User: What is this acylphosphatase from Collinsella offering a binder at its exposed loop tryptophan?
Target sequence: MKFLSKFRRLTGPDGSKKITRSALECEVTQKLRERGAAGDFSPVRWGLHYTGTVQGVGFRWTTQNIARERHLTGWVINREDGSVDMELQGPSVQISALMDNLQDCYAGWGANICLSAARELKLEDTEDSFEVRF
Starting minibinder: QSLKNRFEKLKGPGAEKFLTVVFQNKLMFKVFKKQLGSETNDPVELAEEIMNDPEKFEIAKEIFQ

Structure prediction before any mutation:
């Protein structure tokens, strides 16, 4: 279908959207999985900065749905420069699973989502759920 | 280029067809179904619900942002 072909072209000239995550994302998800593999299921908090085709594609609401189902707390916001920022808190394996779910969702639509910055943060004890912010 | 822009520019049958394609992605379908409070399991029916209800149409626009 022409419509789906256009989405595939938005993934870059080599068409390799399914294969490529940023090196940073690979490092962060590996770190998060290794923590769980070491038996550490205590909550962590991470700030994530996404660039690429991350606005106008339902990214914030998809993130909220995944986060709430995985019992993560935090928030996600669209920035004026076209990027998306989020903070996620909970077991490290659930955060890495959320990141995997986002990549799987958007790979099928040719939307490049790129983790461009990430850092671990102090825990917050005042949040009841995960919220889209404005 | 963005899904929001495509959704907003299409009219009637075009917008409904666009939503049906979006809803082949199971996660996108689940997100819209939940936000709209729909009971359907059919992408075509969900697209029809959105196109036939101005309030649901506005919710769909917000989800794409």
């Amino acid at each position: 279908m022409k419509f789906l072909s256009k989405f595939r072209r938005l993934t870059g000239p080599d068409g390799s959207k399914k294969i490529t995550r940023s090196a940073l994302e690979c490092e962060v998800t590996q770190k998060l999985r290794e923590r769980g593999a070491a038996g550490d299921f205590s909550p962590v908090r991470w700030g994530l900065h996404y660039t690429g085709t991350v606005q106008g594609v339902g990214f914030r609401w998809t993130t909220q749905n995944i986060a709430r189902e995985r019992h993560l707390t935090g928030w996600v916001i669209n920035r004026e420069d076209g990027s998306v920022d989020m903070e996620l808190q909970g077991p490290s394996v659930q955060i890495s699973a959320l990141m995997d779910n986002l990549q799987d969702c958007y790979a099928g639509w040719g939307a490049n989502i790129c983790l461009s910055a990430a850092r671990e943060l102090k825990l917050e004890d005042t949040e009841d759920s995960f919220e889209v912010r404005f | 280029q963005s899904l929001k822009n495509r959704f907003e520019k299409l009219k009637g049958p075009g917008a409904e067809k666009f939503l049906t394609v979006v809803f082949q992605n199971k996660l996108m379908f689940k997100v819209f179904k939940k936000q709209l409070g729909s009971e359907t399991n059919d992408p075509v029916e969900l697209a029809e619900e959105i196109m036939n209800d101005p309030e649901k149409f506005e919710i769909a626009k917000e989800i794409f942002q």

Expert: That tryptophan, Trp109, offers a broad aromatic surface. The site also includes the target's Gly56–Val57–Gly58 loop and a helix running through Trp61 to Glu69. All structures and outcomes here are computed, and no experiment supports them.

User: What does p.Lys4Leu do in the binder's first helix?

Expert: It ranks much higher and becomes the baseline. Like lysine, leucine lies against target Gly56 and hydrogen-bonds to it backbone to backbone, while binder Val31 loses contact with target Thr62. The contacts don't explain the gain, though an uncharged side chain may suit this spot better.

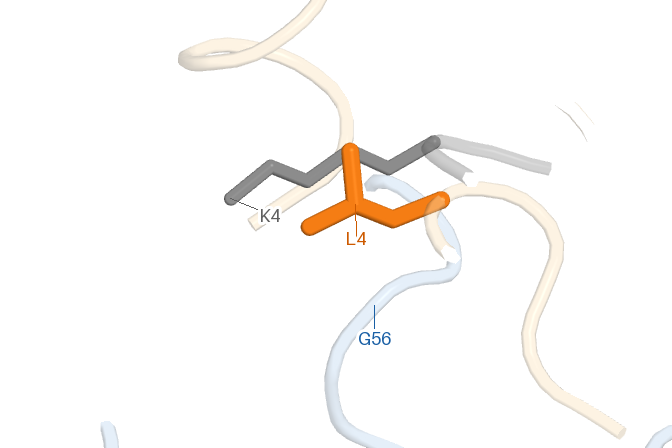
The replacement p.Lys4Leu beside target Gly56, with the old side chain gray, the new one orange and target residues blue. Throughout, dashed lines are the polar contacts of just the one model drawn; the text counts only contacts that most of the models share.

User: How about p.Leu3Gln, p.Asn25Ser, p.Phe64Leu and p.Gln65Gly together?

Expert: This candidate is predicted to be strongly deleterious. The binder shifts, and its residue 3 leaves target Gly56 and Val57 for Trp109. Ser25 lacks asparagine's hydrogen bond to the target's Cys105 backbone, while binder positions 64 and 65 keep their backbone bonds. No single replacement can be blamed.

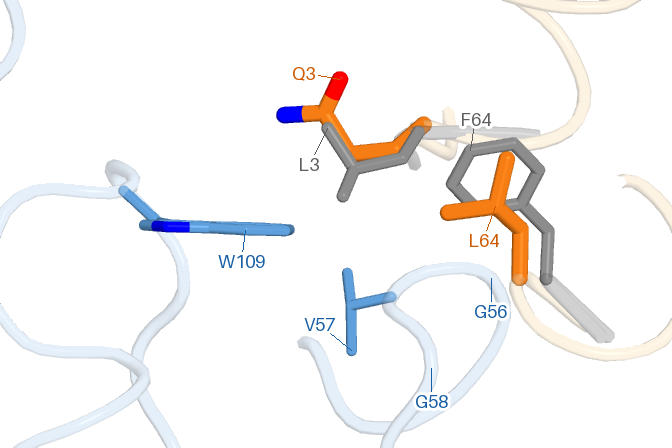
The replacements p.Leu3Gln and p.Phe64Leu with target Gly56, Val57, Gly58 and Trp109.

User: And p.Leu3Phe alone?

Expert: It ranks lower. Phenylalanine keeps leucine's contacts with target Gly56 and Val57 and also reaches Trp109. Added contact doesn't account for a drop, but the rigid ring may fit awkwardly.

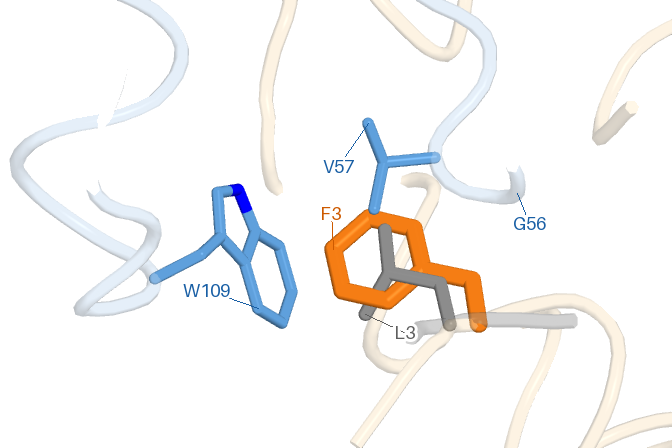
The replacement p.Leu3Phe with target Gly56, Val57 and Trp109.

User: What about p.Asn25Tyr, in the loop after the binder's second helix?

Expert: The prediction is strongly deleterious. Tyrosine still rests against target Trp109 but loses the hydrogen bond to the Cys105 backbone. Asparagine's short amide probably suits that geometry better.

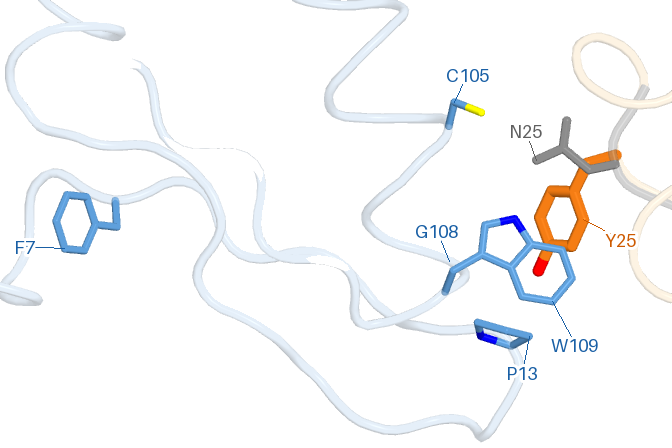
The replacement p.Asn25Tyr near target Cys105, Gly108 and Trp109.

User: What happens with p.Val22Phe, p.Asn25Trp, p.Gln35Trp and p.Ile63Tyr?

Expert: The candidate ranks far lower. In the baseline, binder residues 22 and 25 meet target Trp109, and 35 and 63 meet Trp61. With aromatics at all these positions, the binder cannot be placed reliably, perhaps because of crowding.

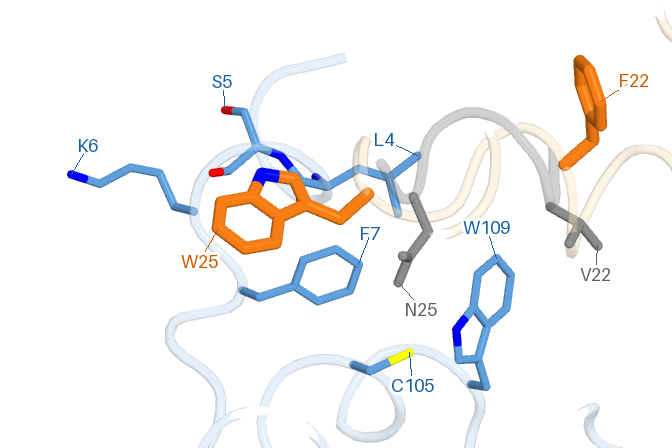
The replacements p.Asn25Trp and p.Val22Phe, overlaid on the baseline pose, near target Cys105 and Trp109.

User: How does p.Gln24Ile fare in the second helix?

Expert: It is predicted to be strongly deleterious. Neither residue touches the target consistently, so the contacts offer no explanation. A branched, nonpolar side chain might disturb the binder's own structure here.

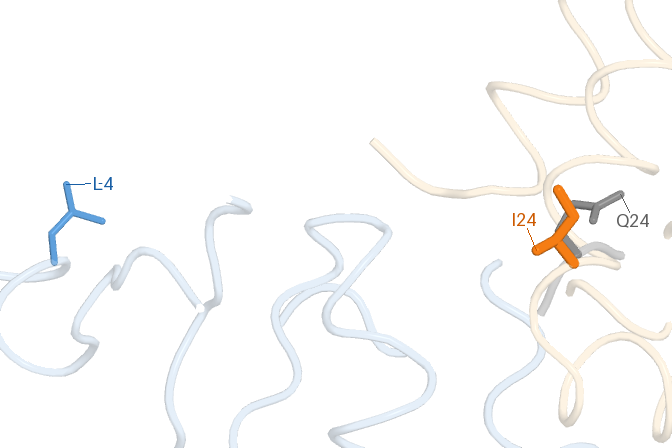
The replacement p.Gln24Ile, shown with target Leu4.

User: What about p.Leu27Gln in the third helix?

Expert: This one ranks lower. Leucine sits against target Thr62, Ile66 and Cys105. Glutamine lets go of Thr62, apparently giving up nonpolar contact without gaining a hydrogen bond.

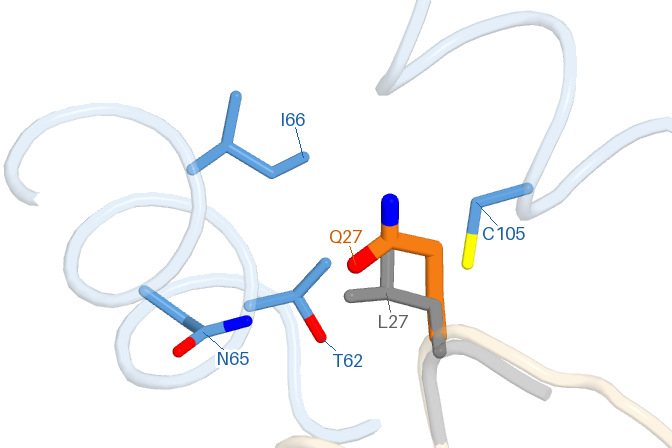
The replacement p.Leu27Gln with target Thr62, Asn65, Ile66 and Cys105.

User: And p.Leu27Arg?

Expert: Predicted to be beneficial, it becomes the baseline. Arginine keeps leucine's contacts and adds a hydrogen bond to target Asn65 and a salt bridge to Glu69. Its long stem likely substitutes for leucine, while its charged tip reaches partners that glutamine misses.

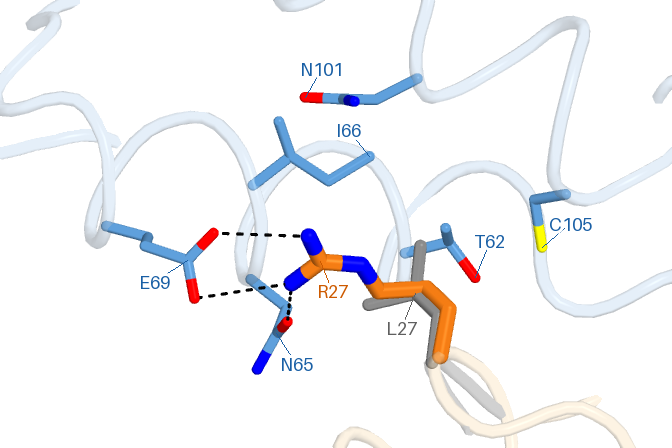
The replacement p.Leu27Arg with target Thr62, Asn65, Ile66, Glu69 and Cys105.

User: What does p.Met28Phe do next door?

Expert: It is predicted to be neutral, so the baseline stays. Methionine only grazes the target, whereas phenylalanine settles against target Cys105, Tyr106 and Trp109. The ring fits, but the closer contact brings no evident advantage.

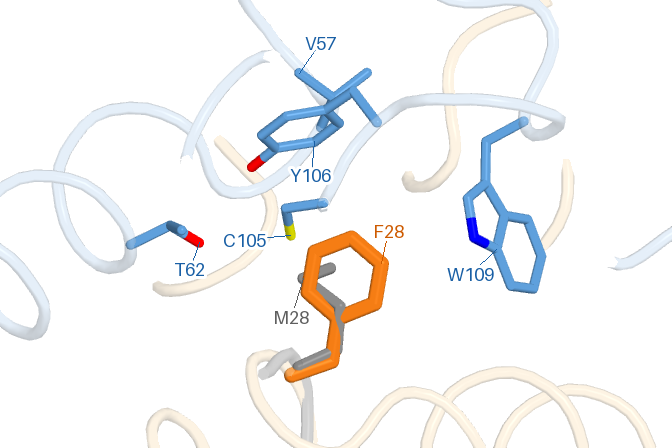
The replacement p.Met28Phe with target Cys105, Tyr106 and Trp109.

User: And p.Lys30Met, further along that helix?

Expert: The ranking is essentially unchanged, and lysine stays. Methionine loses the salt bridge to target Glu69 and only brushes target Asn65. That bridge seems dispensable, possibly because binder Arg27 also pairs with Glu69.

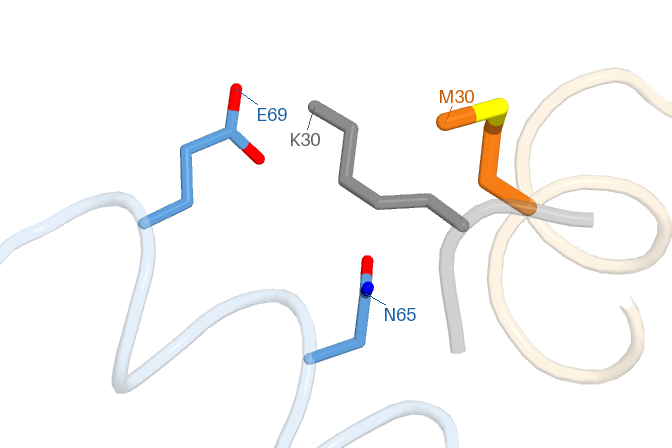
The replacement p.Lys30Met with target Asn65 and Glu69.

User: What about p.Gln65Trp at the binder's C-terminus?

Expert: The prediction is neutral, and it is not kept. Both residues bond to target Gly56 and Asn78 through their own backbone, which probably makes the side chain secondary.

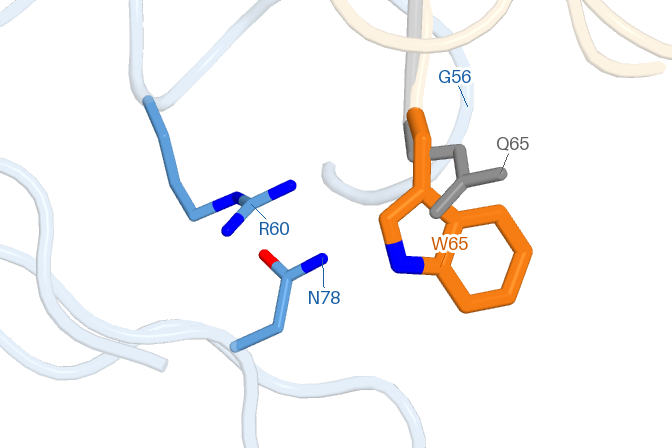
The replacement p.Gln65Trp with target Gly56, Arg60 and Asn78.

User: How do p.Leu4Val, p.Lys30Arg, p.Glu62Arg and p.Gln65His fare together?

Expert: They rank much lower. Binder Val4 keeps its backbone bond to target Gly56 but no longer nestles against it, and Arg30 loses the bridge to target Glu69. Binder His65 trades its bond with target Gly56 for one with Arg60, and binder Arg62 gains a backbone bond to target Trp61. The loosened hold on Gly56 may matter, but nothing isolates it.

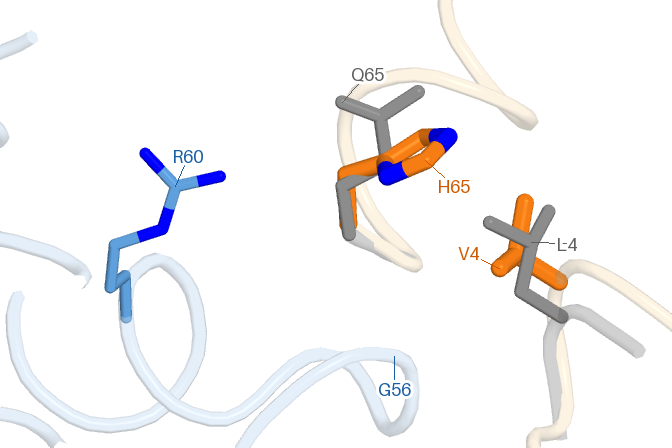
The replacements p.Gln65His and p.Leu4Val with target Gly56 and Arg60.

User: And p.Gln65Asn?

Expert: It ranks about level with the baseline, which stands. The shorter amide leaves the backbone bonds to target Gly56 and Asn78 intact, as tryptophan does.

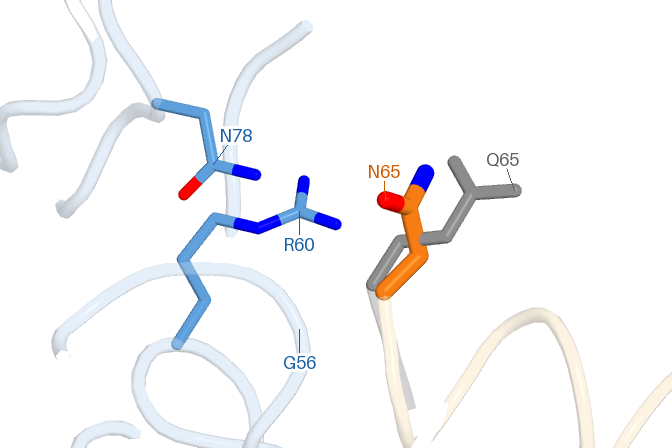
The replacement p.Gln65Asn with target Gly56, Arg60 and Asn78.

User: What about p.Leu3Met, p.Val21Arg, p.Met28Phe and p.Ile63Val?

Expert: The combination is predicted to be beneficial and becomes the baseline. Binder Met3 keeps leucine's contacts with target Gly56, Val57 and Trp109 and extends to Tyr106. Binder Phe28 meets target Cys105, Tyr106 and Trp109, Arg21 stays against Trp109, and Val63 stays against Trp61. Binder Phe18 also reaches Trp109, though binder Lys34 comes near the like-charged target Arg68. Fuller enclosure of the aromatic patch may explain the gain, but no replacement earns individual credit, and p.Met28Phe alone is neutral.

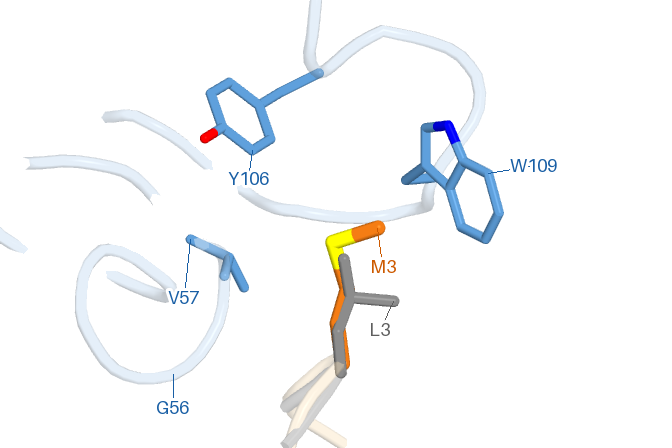
The replacement p.Leu3Met with target Gly56, Val57, Tyr106 and Trp109.

User: How about p.Met3Glu, p.Phe18Tyr, p.Arg21Val and p.Gln65Gly?

Expert: This candidate ranks far lower. Binder positions 3, 18 and 21 all lose steady contact with the target, including Trp109, and binder Ser2 and Leu4 release target Gly56. Binder Gly65 keeps its backbone bonds. A charge facing a nonpolar patch at position 3 is a plausible cause, though not an isolated one.

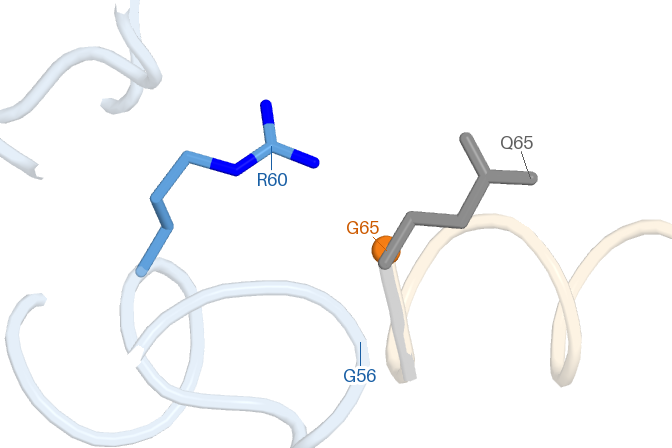
The replacement p.Gln65Gly with target Gly56 and Arg60.

User: What comes of p.Met3Ile, p.Leu4Phe, p.Arg27Asn and p.Phe28Trp?

Expert: Together they are predicted to be strongly deleterious. Binder Ile3 and Phe4 lose their backbone bonds to target Gly56. Binder Asn27 retains target Cys105 but not Asn65, Ile66 or Glu69, while binder Trp28 keeps phenylalanine's partners. Either set of losses could contribute.

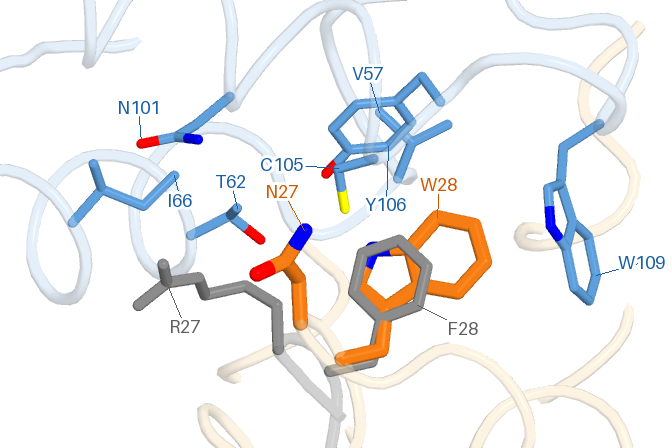
The replacements p.Arg27Asn and p.Phe28Trp with target Ile66, Cys105, Tyr106 and Trp109.

User: And p.Gln65Ala?

Expert: It comes out neutral, so glutamine remains. Even alanine preserves the bonds to target Gly56 and Asn78, consistent with the backbone doing the work.

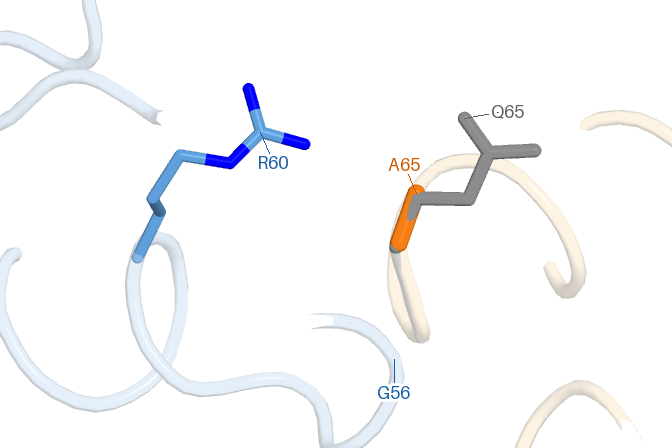
The replacement p.Gln65Ala with target Gly56 and Arg60.

User: What about p.Met3Ser, p.Phe28Trp, p.Glu62Met and p.Phe64Tyr?

Expert: The candidate ranks much lower, with no trustworthy binding arrangement. In the baseline, binder Met3 and Phe28 cover target Tyr106 and Trp109, Glu62 skims target Arg60 and Trp61, and Phe64 bonds along the glycine loop. Serine would remove much nonpolar surface, but the cause cannot be singled out.

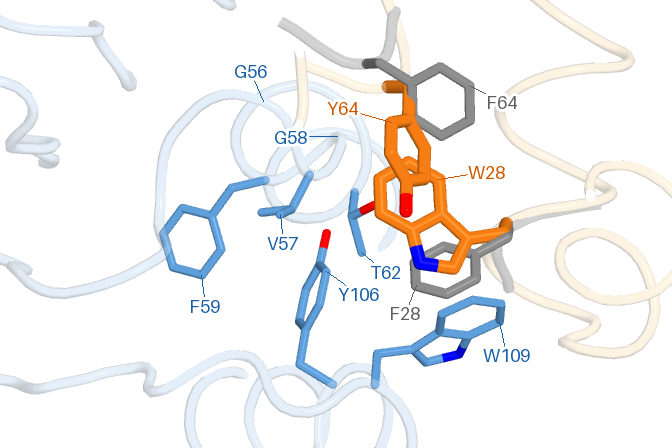
The replacements p.Phe28Trp and p.Phe64Tyr, overlaid on the baseline pose, with target Gly56, Val57, Gly58, Tyr106 and Trp109.

User: Which design ranks highest, and what does this target want?

Expert: The best carries p.Leu3Met, p.Lys4Leu, p.Val21Arg, p.Leu27Arg, p.Met28Phe and p.Ile63Val. It ranks far above the start, with a confidently predicted interface.
Final sequence: QSMLNRFEKLKGPGAEKFLTRVFQNKRFFKVFKKQLGSETNDPVELAEEIMNDPEKFEIAKEVFQ

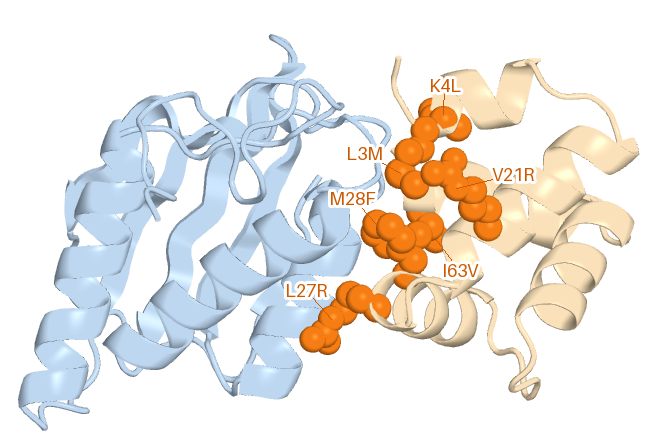
The final complex, with the target pale blue, the binder pale orange and side chains that differ from the start as orange spheres.

The predictions favor holding the target's glycine loop through the backbones of binder residues 3, 4, 64 and 65. Leucine is preferred over lysine at 4, while 65 accepts small or large side chains. Around target Tyr106 and Trp109, they favor a flexible nonpolar residue at binder position 3 and methionine or phenylalanine at 28, with Phe18, Arg21 and Val22 flanking Trp109. Binder Val31, Gln35 and Val63 cover target Trp61. Position 27 does best with arginine, whose stem meets target Ile66 and Cys105 and whose tip reaches Asn65 and Glu69.

They also favor leaving binder Gln24 and Asn25 alone. Avoid phenylalanine at 3, glutamine at 27, several new aromatics at once, and combinations that pull the binder's first helix away from target Gly56.